A tryptophan on a helix marks the modelled binding site on UPF0102 protein H8F25_02595 from Cyanobacteriota. The binder is a nanobody, and each chain is numbered sequentially. Every structure here is predicted, and every verdict on binding is computed from those structures rather than measured.

Target: MRTAQQRQGDWAEQRALRLLRQRGWRLLDRQWRCRWGELDLVLRKGQRLLLVEVKARRPGACDGGGLAALRGEKRLRLARSWACWLAAHPDWQRSPVEMVAALVPLPPARLPVRWIRLEG

Starting nanobody: EVQLVESGGGLVQPGGSLRLSCAASGFTLIFYFMSWVRQAPGKGLEWIGRISTGGGADYNPSLESLVTISRDNSKNTLYLQMNSLRAEDTATYYCARLTFSSLSDKLIFYMDVWGQGTTVTVSS

Folding the sequences together gives this model.
């Protein structure tokens, strides 16, 4: 049985994905797993790739928590997971990637999704 | 802090070979295209080439037969192999991190982080 936290994460991913599709991005992979970790969303638009880490946020949550998650060991696991993804997808090895965090407010909040470009 | 440090420069005889290194810190190389640029004494910058995140490279056509760019993502290091060096290859060699602009329908790269450079002198 999925927990409330897992359902909230899935909801947040679907909201982020819908907004990205409306802006012309096409999904390549979702919750893609390798030995080093998991990539939330990988999308393409033309020759460009977007790697999206999705964070569901309750009202009043501190935004710094999302950025802190990409420091230290988490950053290393993301880099290794990305290397695995590229190795498994040779057609995309010449495509540049942008990384973003999508901070998705959970109901009852009605704020827009906040998109933060991440430094790898 | 984001930093690029080139090394491996020095004096080399004409016809010789040299491998330059570019150590990246403060960021993870796998997420970025990277480039090499050189500047001969008294001249402007000359683009050597770039390498994609997956390892494919594009080169200045005038240099394509003389250089090879590679990367070792596990060591967070970029390389430039140069062969059959001539006096005209005397220059300071820089690595640079590429990013791209979202302002255009076209993919346009620019160099947002530069190293300090390493000097190669080709002389008998």
């Amino acid at each position: 049985m999925r927990t409330a936290q897992q359902r909230q994460g899935d909801w947040a991913e679907q909201r982020a994905l819908r907004l990205l599709r409306q802006r012309g991005w096409r999904l390549l992979d979702r919750q893609w797993r390798c030995r080093w970790g998991e990539l939330d969303l990988v999308l393409r638009k033309g020759q460009r790739l977007l790697l999206v880490e999705v964070k569901a946020r309750r009202p009043g949550a501190c935004d710094g928590g999302g950025l802190a998650a990409l420091r230290g060991e988490k950053r290393l696991r993301l880099a290794r997971s990305w290397a695995c993804w590229l190795a498994a997808h040779p057609d995309w090895q010449r495509s540049p990637v942008e990384m973003v965090a999508a901070l998705v407010p959970l109901p009852p909040a009605r704020l827009p999704v906040r998109w933060i470009r991440l430094e790898g | 802090e984001v930093q690029l440090v080139e090394s491996g420069g020095g004096l080399v005889q004409p016809g010789g070979s040299l491998r330059l290194s570019c150590a990246a810190s403060g960021f993870t190389l796998i997420f970025y295209f990277m480039s090499w640029v050189r500047q001969a004494p008294g001249k402007g910058l000359e683009w050597i080439g770039r390498i994609s995140t997956g390892g494919g490279a594009d080169y200045n056509p005038s240099l394509e037969s003389l250089v090879t760019i590679s990367r070792d993502n596990s060591k967070n290091t970029l390389y430039l192999q140069m062969n059959s060096l001539r006096a005209e290859d005397t220059a300071t060699y820089y690595c640079a991190r590429l990013t791209f602009s979202s302002l255009s329908d076209k993919l346009i790269f620019y160099m947002d982080v530069w190293g300090q450079g390493t000097t190669v002198t080709v002389s008998s």

The nanobody's CDR1 loop rests against that tryptophan, Trp82, while CDR2 meets the target loop around Arg94 and CDR3 covers target Arg48 and Pro96. Each variant mutates the incumbent, the best nanobody so far.

Is the phenylalanine 27 to glutamine variant an improvement over the incumbent?

Prediction: No, it is a large step backward. Phe27 in CDR1 only grazes target Gly120, yet the variant cannot be placed with confidence. So faint a contact does not explain the loss.

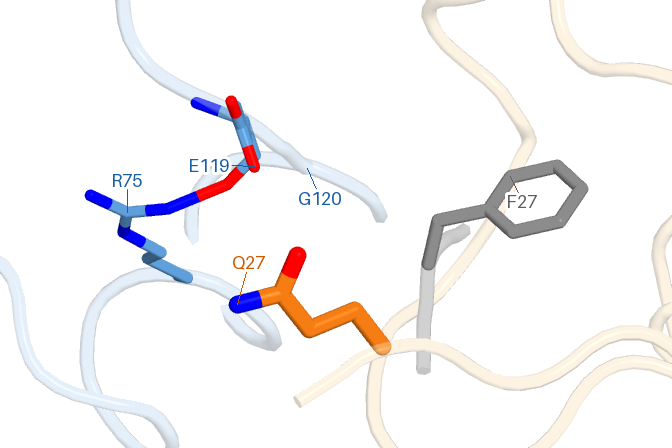
Phenylalanine 27 (gray) to glutamine (orange), with target Arg75, Glu119 and Gly120 (blue). Dashes in these pictures mark polar contacts in a single prediction; the text counts only contacts that most of the models share.

Should serine 52 to threonine with phenylalanine 100 to tyrosine keep, gain or lose binding?

Prediction: It is likely to gain. Like serine, Thr52 in CDR2 hydrogen-bonds to the backbone of target Gln93 and leans on Arg94. Tyr100 in CDR3 keeps a ring against target Arg48 and Pro96 but leaves Val97. The contacts reveal no clear cause, and neither mutation can be credited alone. Both carry forward.

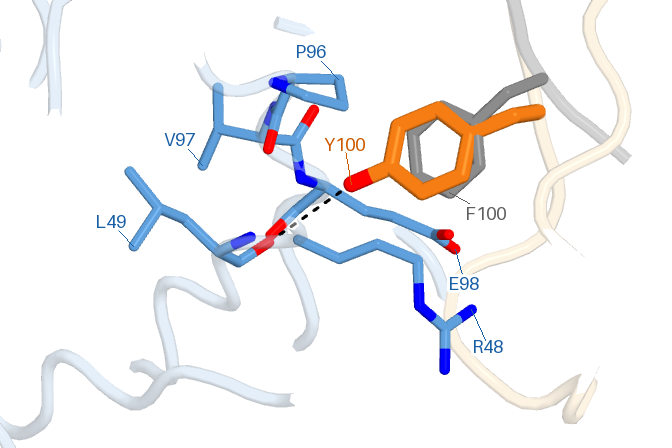
Phenylalanine 100 to tyrosine, with target Arg48, Pro96 and Val97.

What does serine 102 to phenylalanine do to the strength of the complex?

Prediction: It weakens it. This CDR3 residue keeps its backbone hydrogen bond to target Arg48 and adds one to Glu98, while the ring covers target Trp25, Leu50, Glu98, Val100 and Trp115. That largely hydrophobic patch looks suitable, so the contacts leave the loss unexplained.

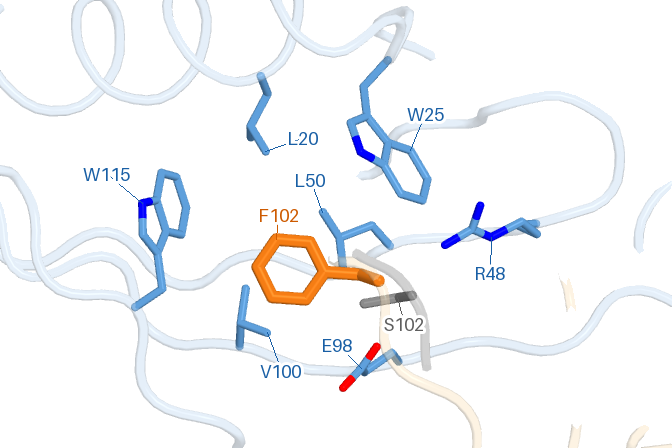
Serine 102 to phenylalanine, with target Trp25, Leu50 and Trp115.

What is the net effect of serine 102 to phenylalanine with serine 104 to alanine?

Prediction: A net loss in binding. Phe102 covers the same patch, and Ala104 retains serine's backbone bond to target Arg48. Elsewhere, nanobody Tyr32, Thr52 and Thr53 lose hydrogen bonds to target Glu119, Gln93 and Ser95, respectively, which may contribute.

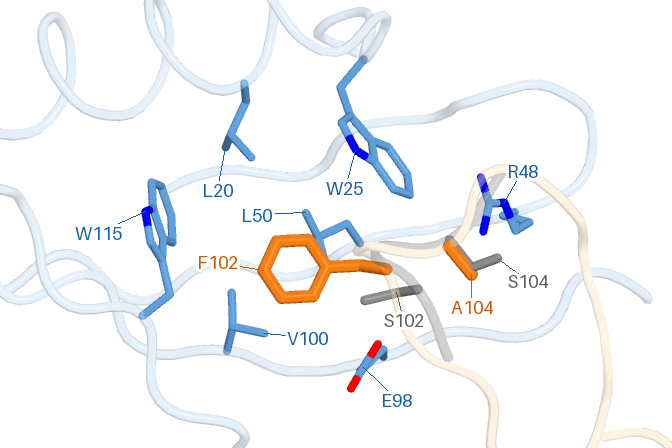
Serine 102 to phenylalanine and serine 104 to alanine, with target Trp25, Arg48 and Trp115.

Does serine 104 to alanine alone make a stronger binder or a weaker one?

Prediction: Neither; it binds about equally. The backbone bond from this CDR3 position to target Arg48 fades to a glancing contact, which this incumbent apparently tolerates. Serine stays.

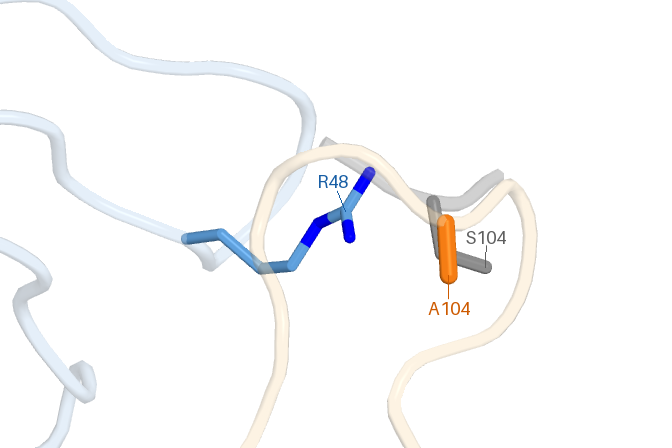
Serine 104 to alanine, with target Arg48.

True or false: with phenylalanine 31 to glutamine and serine 102 to tryptophan, binding matches the incumbent's?

Prediction: False; it binds far less well, and no reliable pose emerges. Phe31 in CDR1 normally nestles among target Leu78, Ala79, Trp82, Met99 and Gly120, while Ser102 bonds to target Arg48. A polar amide plausibly suits Phe31's greasy surroundings poorly, though that mutation is not tested alone.

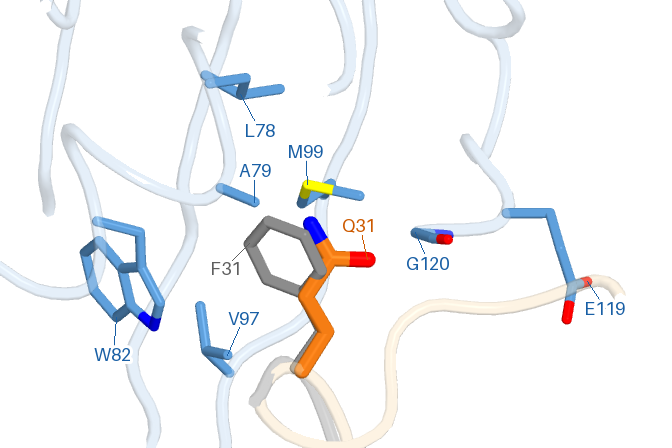
Phenylalanine 31 to glutamine, laid onto the incumbent's pose, with target Leu78, Trp82 and Met99.

Does threonine 53 to glutamine with aspartate 105 to asparagine improve on the incumbent?

Prediction: No, it is on par. In CDR2, Gln53 trades a hydrogen bond to the backbone of target Ser95 for one to Trp82 and contact with Val97. In CDR3, Asp105 has no steady partner, and Asn105 merely brushes target Arg48. The exchange appears even, and neither mutation is kept.

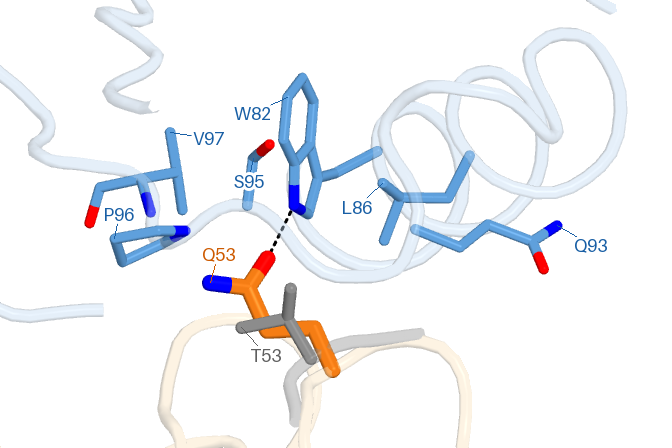
Threonine 53 to glutamine, with target Trp82, Ser95 and Val97.

Is phenylalanine 27 to arginine with tyrosine 100 to arginine expected to keep, gain or lose binding?

Prediction: It is likely to keep it. Where Phe27 hardly reaches the target, Arg27 forms a salt bridge with Glu119 and bonds to the Leu118 backbone. Arg100 exchanges packing against target Arg48 and Pro96 for a salt bridge with Glu98 and a backbone bond to Arg117. Repulsion from nearby target Arg75 and Arg48, along with reshuffled CDR1 contacts, may offset these gains. The incumbent stays.

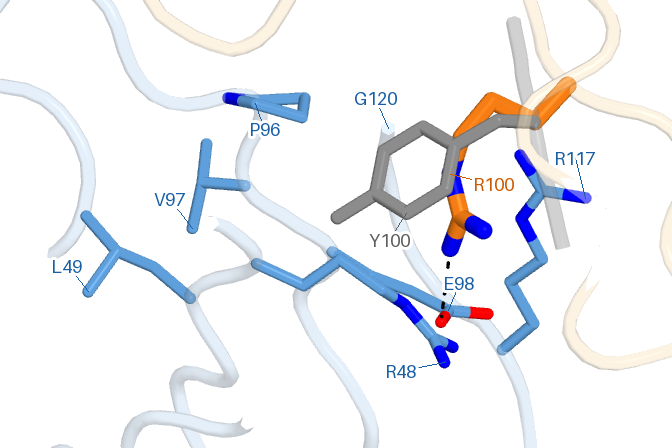
Tyrosine 100 to arginine, with target Arg48, Glu98 and Arg117.

What does alanine 57 to threonine with serine 102 to phenylalanine do to the complex?

Prediction: It weakens it greatly. Position 57 in CDR2 skims target Arg94 either way. Phe102 keeps the backbone bond to target Arg48 and reaches Trp25, Leu50 and Glu98, this time missing Val100 and Trp115. Poorer seating may matter, but hardly explains so large a drop.

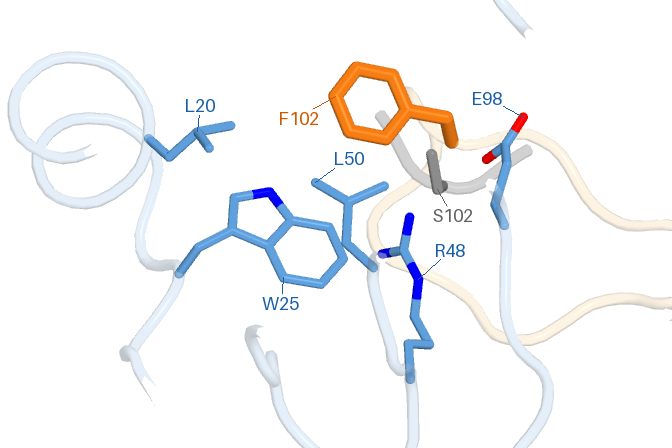
Serine 102 to phenylalanine, with target Trp25, Leu50 and Glu98.

What is the net effect on binding of glycine 54 to tyrosine?

Prediction: Essentially none. Gly54 in CDR2 bonds backbone to backbone with target Gln93, whereas tyrosine lies against Leu86, Ala87 and Gln93. Nanobody Thr52 and Thr53 also lose their hydrogen bonds, so new packing seems only to repay lost bonding. Glycine stays.

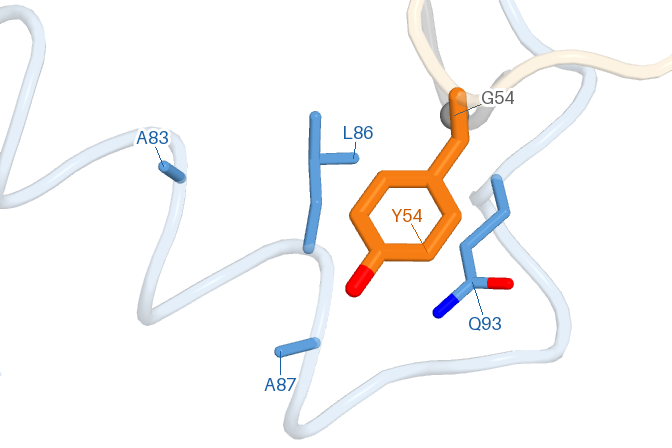
Glycine 54 to tyrosine, with target Leu86, Ala87 and Gln93.

Which better describes tyrosine 100 to valine with phenylalanine 109 to threonine: a stronger binder or a weaker one?

Prediction: A weaker one. Val100 still touches target Pro96 and gains a backbone bond to Arg117, but leaves Arg48. Thr109 loses phenylalanine's hold on target Pro96. Together, the smaller CDR3 side chains probably cover this surface too thinly.

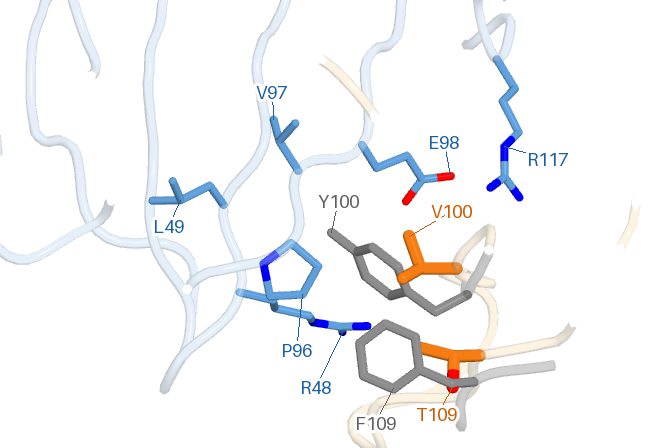
Tyrosine 100 to valine and phenylalanine 109 to threonine, with target Arg48, Pro96 and Arg117.

True or false: arginine 97 to tyrosine with tyrosine 100 to tryptophan changes how well the nanobody binds?

Prediction: True; it binds far less well, and its placement is uncertain. Tyrosine cannot reproduce the salt bridge from CDR3 Arg97 to target Glu119, and tryptophan may crowd Tyr100's seat on target Arg48 and Pro96. Either could be responsible.

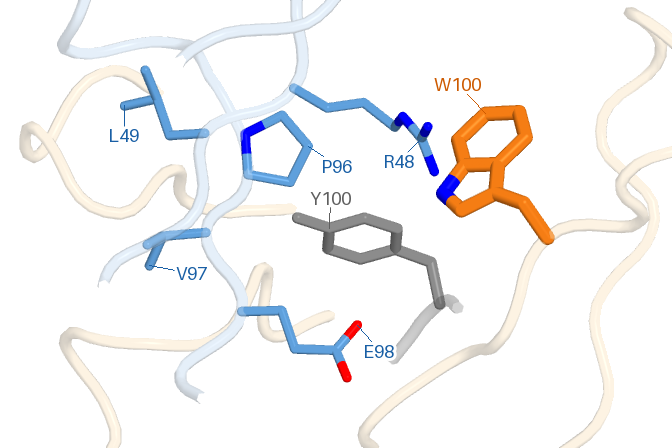
Tyrosine 100 to tryptophan, laid onto the incumbent's pose, with target Arg48 and Pro96.

Is serine 102 to tryptophan alone an improvement over the incumbent?

Prediction: Yes, and it carries forward. Trp102 gives up the backbone bond to target Arg48 and spreads over Trp25, Leu50, Glu98, Val100 and Trp115. Nanobody Thr99 and Tyr100 gain contacts with target Glu98, although Thr53 loses its bond to target Ser95. Phenylalanine reaches the same patch and fares worse, so the advantage may lie in the larger indole's particular fit.

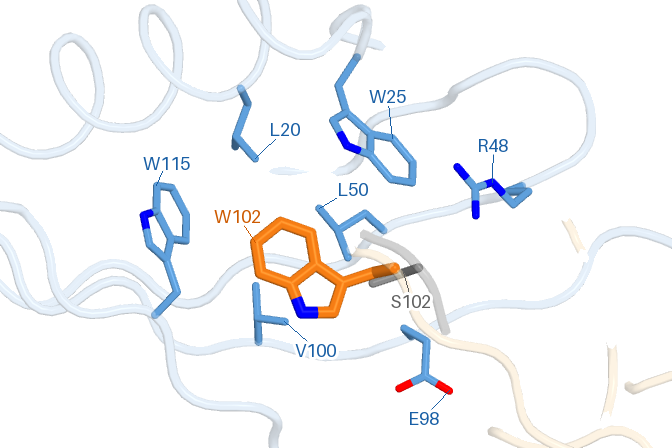
Serine 102 to tryptophan, with target Trp25, Leu50 and Trp115.

Should threonine 52 to asparagine with leucine 98 to aspartate keep, gain or lose binding?

Prediction: It is likely to lose a great deal, and no trustworthy pose is found. Thr52 rests on target Arg94, while Leu98 in CDR3 has no lasting target contact. A charge replacing that leucine might disturb the loop's own packing, but the two effects cannot be separated.

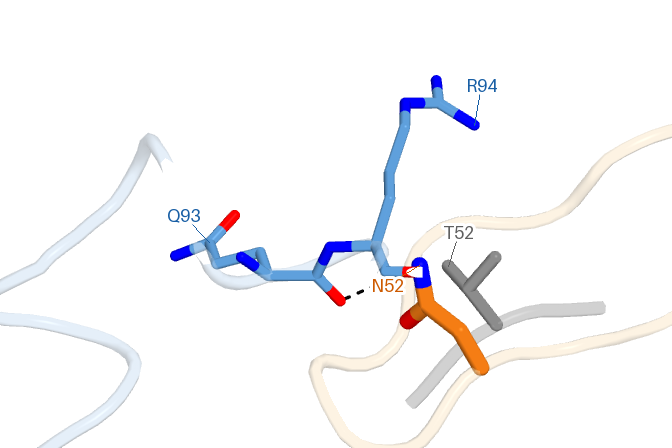
Threonine 52 to asparagine, with target Gln93 and Arg94.

What does serine 104 to alanine do to the complex now that the nanobody carries Trp102?

Prediction: It weakens it. Position 104 loses its backbone bond to target Arg48. Nanobody Val2 and Tyr32 lose contacts with target Glu119, and Ile30 with target Trp82, apparently outweighing new hydrogen bonds from nanobody Thr53 and Tyr100. A mutation that is neutral in one background can be costly in another.

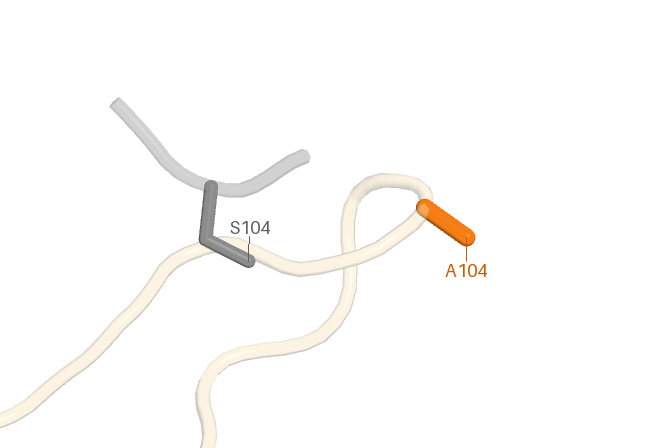
Serine 104 to alanine, with the incumbent laid onto the new pose and no target residue near enough to draw.

What is the net effect of leucine 107 to proline?

Prediction: A net loss in binding. Leu107 in CDR3 spans target Arg48 and Pro96, but proline reaches only Arg48, and nanobody Tyr32 stops packing against target Gly120. Proline's shorter reach and constrained backbone are both plausible causes.

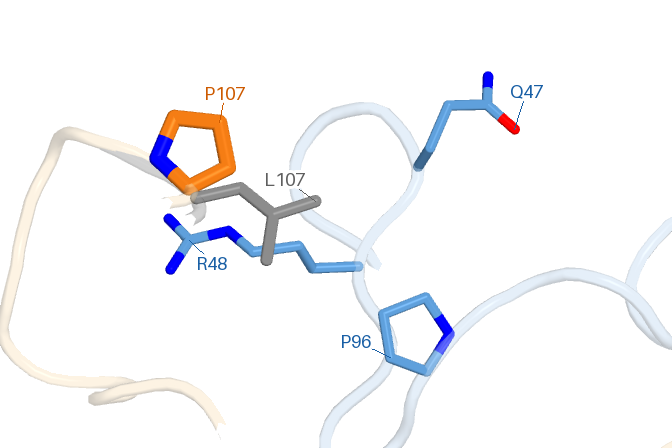
Leucine 107 to proline, with target Gln47, Arg48 and Pro96.

Does phenylalanine 109 to leucine make a stronger binder or a weaker one?

Prediction: A stronger one, and it is kept. Leucine preserves the hydrophobic contact with target Pro96. Nanobody Thr53 regains its bond to target Ser95, and Asp112 forms a salt bridge with target Arg117, while Tyr32 loses its bond to target Glu119 and packing against Gly120. The smaller side chain may let neighbouring residues settle more favorably.

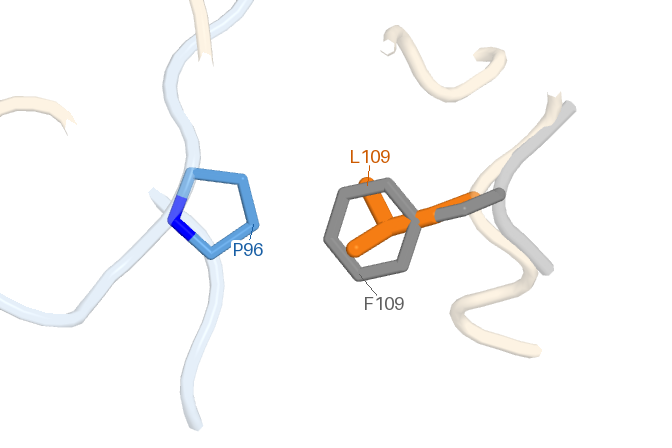
Phenylalanine 109 to leucine, with target Pro96.

The best design combines serine 52 to threonine, phenylalanine 100 to tyrosine, serine 102 to tryptophan and phenylalanine 109 to leucine. Its interface is confidently modelled, and it is predicted to bind far better than the start.

Final nanobody: EVQLVESGGGLVQPGGSLRLSCAASGFTLIFYFMSWVRQAPGKGLEWIGRITTGGGADYNPSLESLVTISRDNSKNTLYLQMNSLRAEDTATYYCARLTYSWLSDKLILYMDVWGQGTTVTVSS

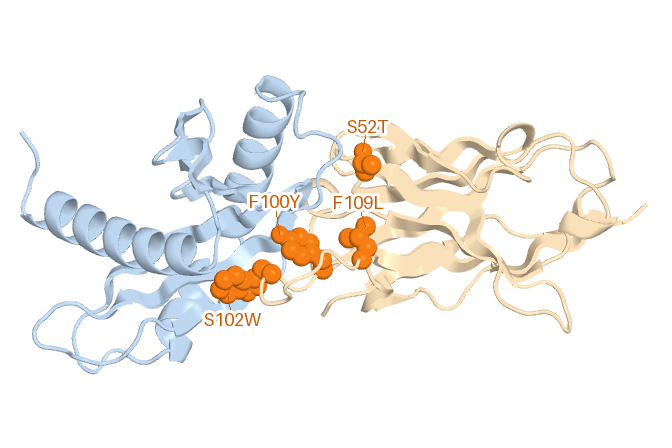
The final complex, with the target pale blue, the nanobody pale orange and the mutated side chains as orange spheres.

Against this target, the predictions favor hydrophobic contact in three places. Nanobody Ile30 and Phe31 meet the target's Trp82 helix, Trp102 covers the patch around target Trp25 and Trp115, and Phe33, Tyr100, Leu107 and Leu109 gather around target Pro96. Polar contacts frame these areas: nanobody residues 52 to 54 bond to the target backbone, while Asp58, Arg97 and Asp112 pair with target Arg94, Glu119 and Arg117, respectively.

The predictions disfavor glutamine at nanobody position 27, phenylalanine at 102, proline at 107 and, alongside Trp102, alanine at 104. Less directly, paired mutations argue against making position 31 polar, shrinking 100 and 109 together, removing the charge at 97 or adding one at 98. They favor side chains that fit their patch over those that merely touch more of it.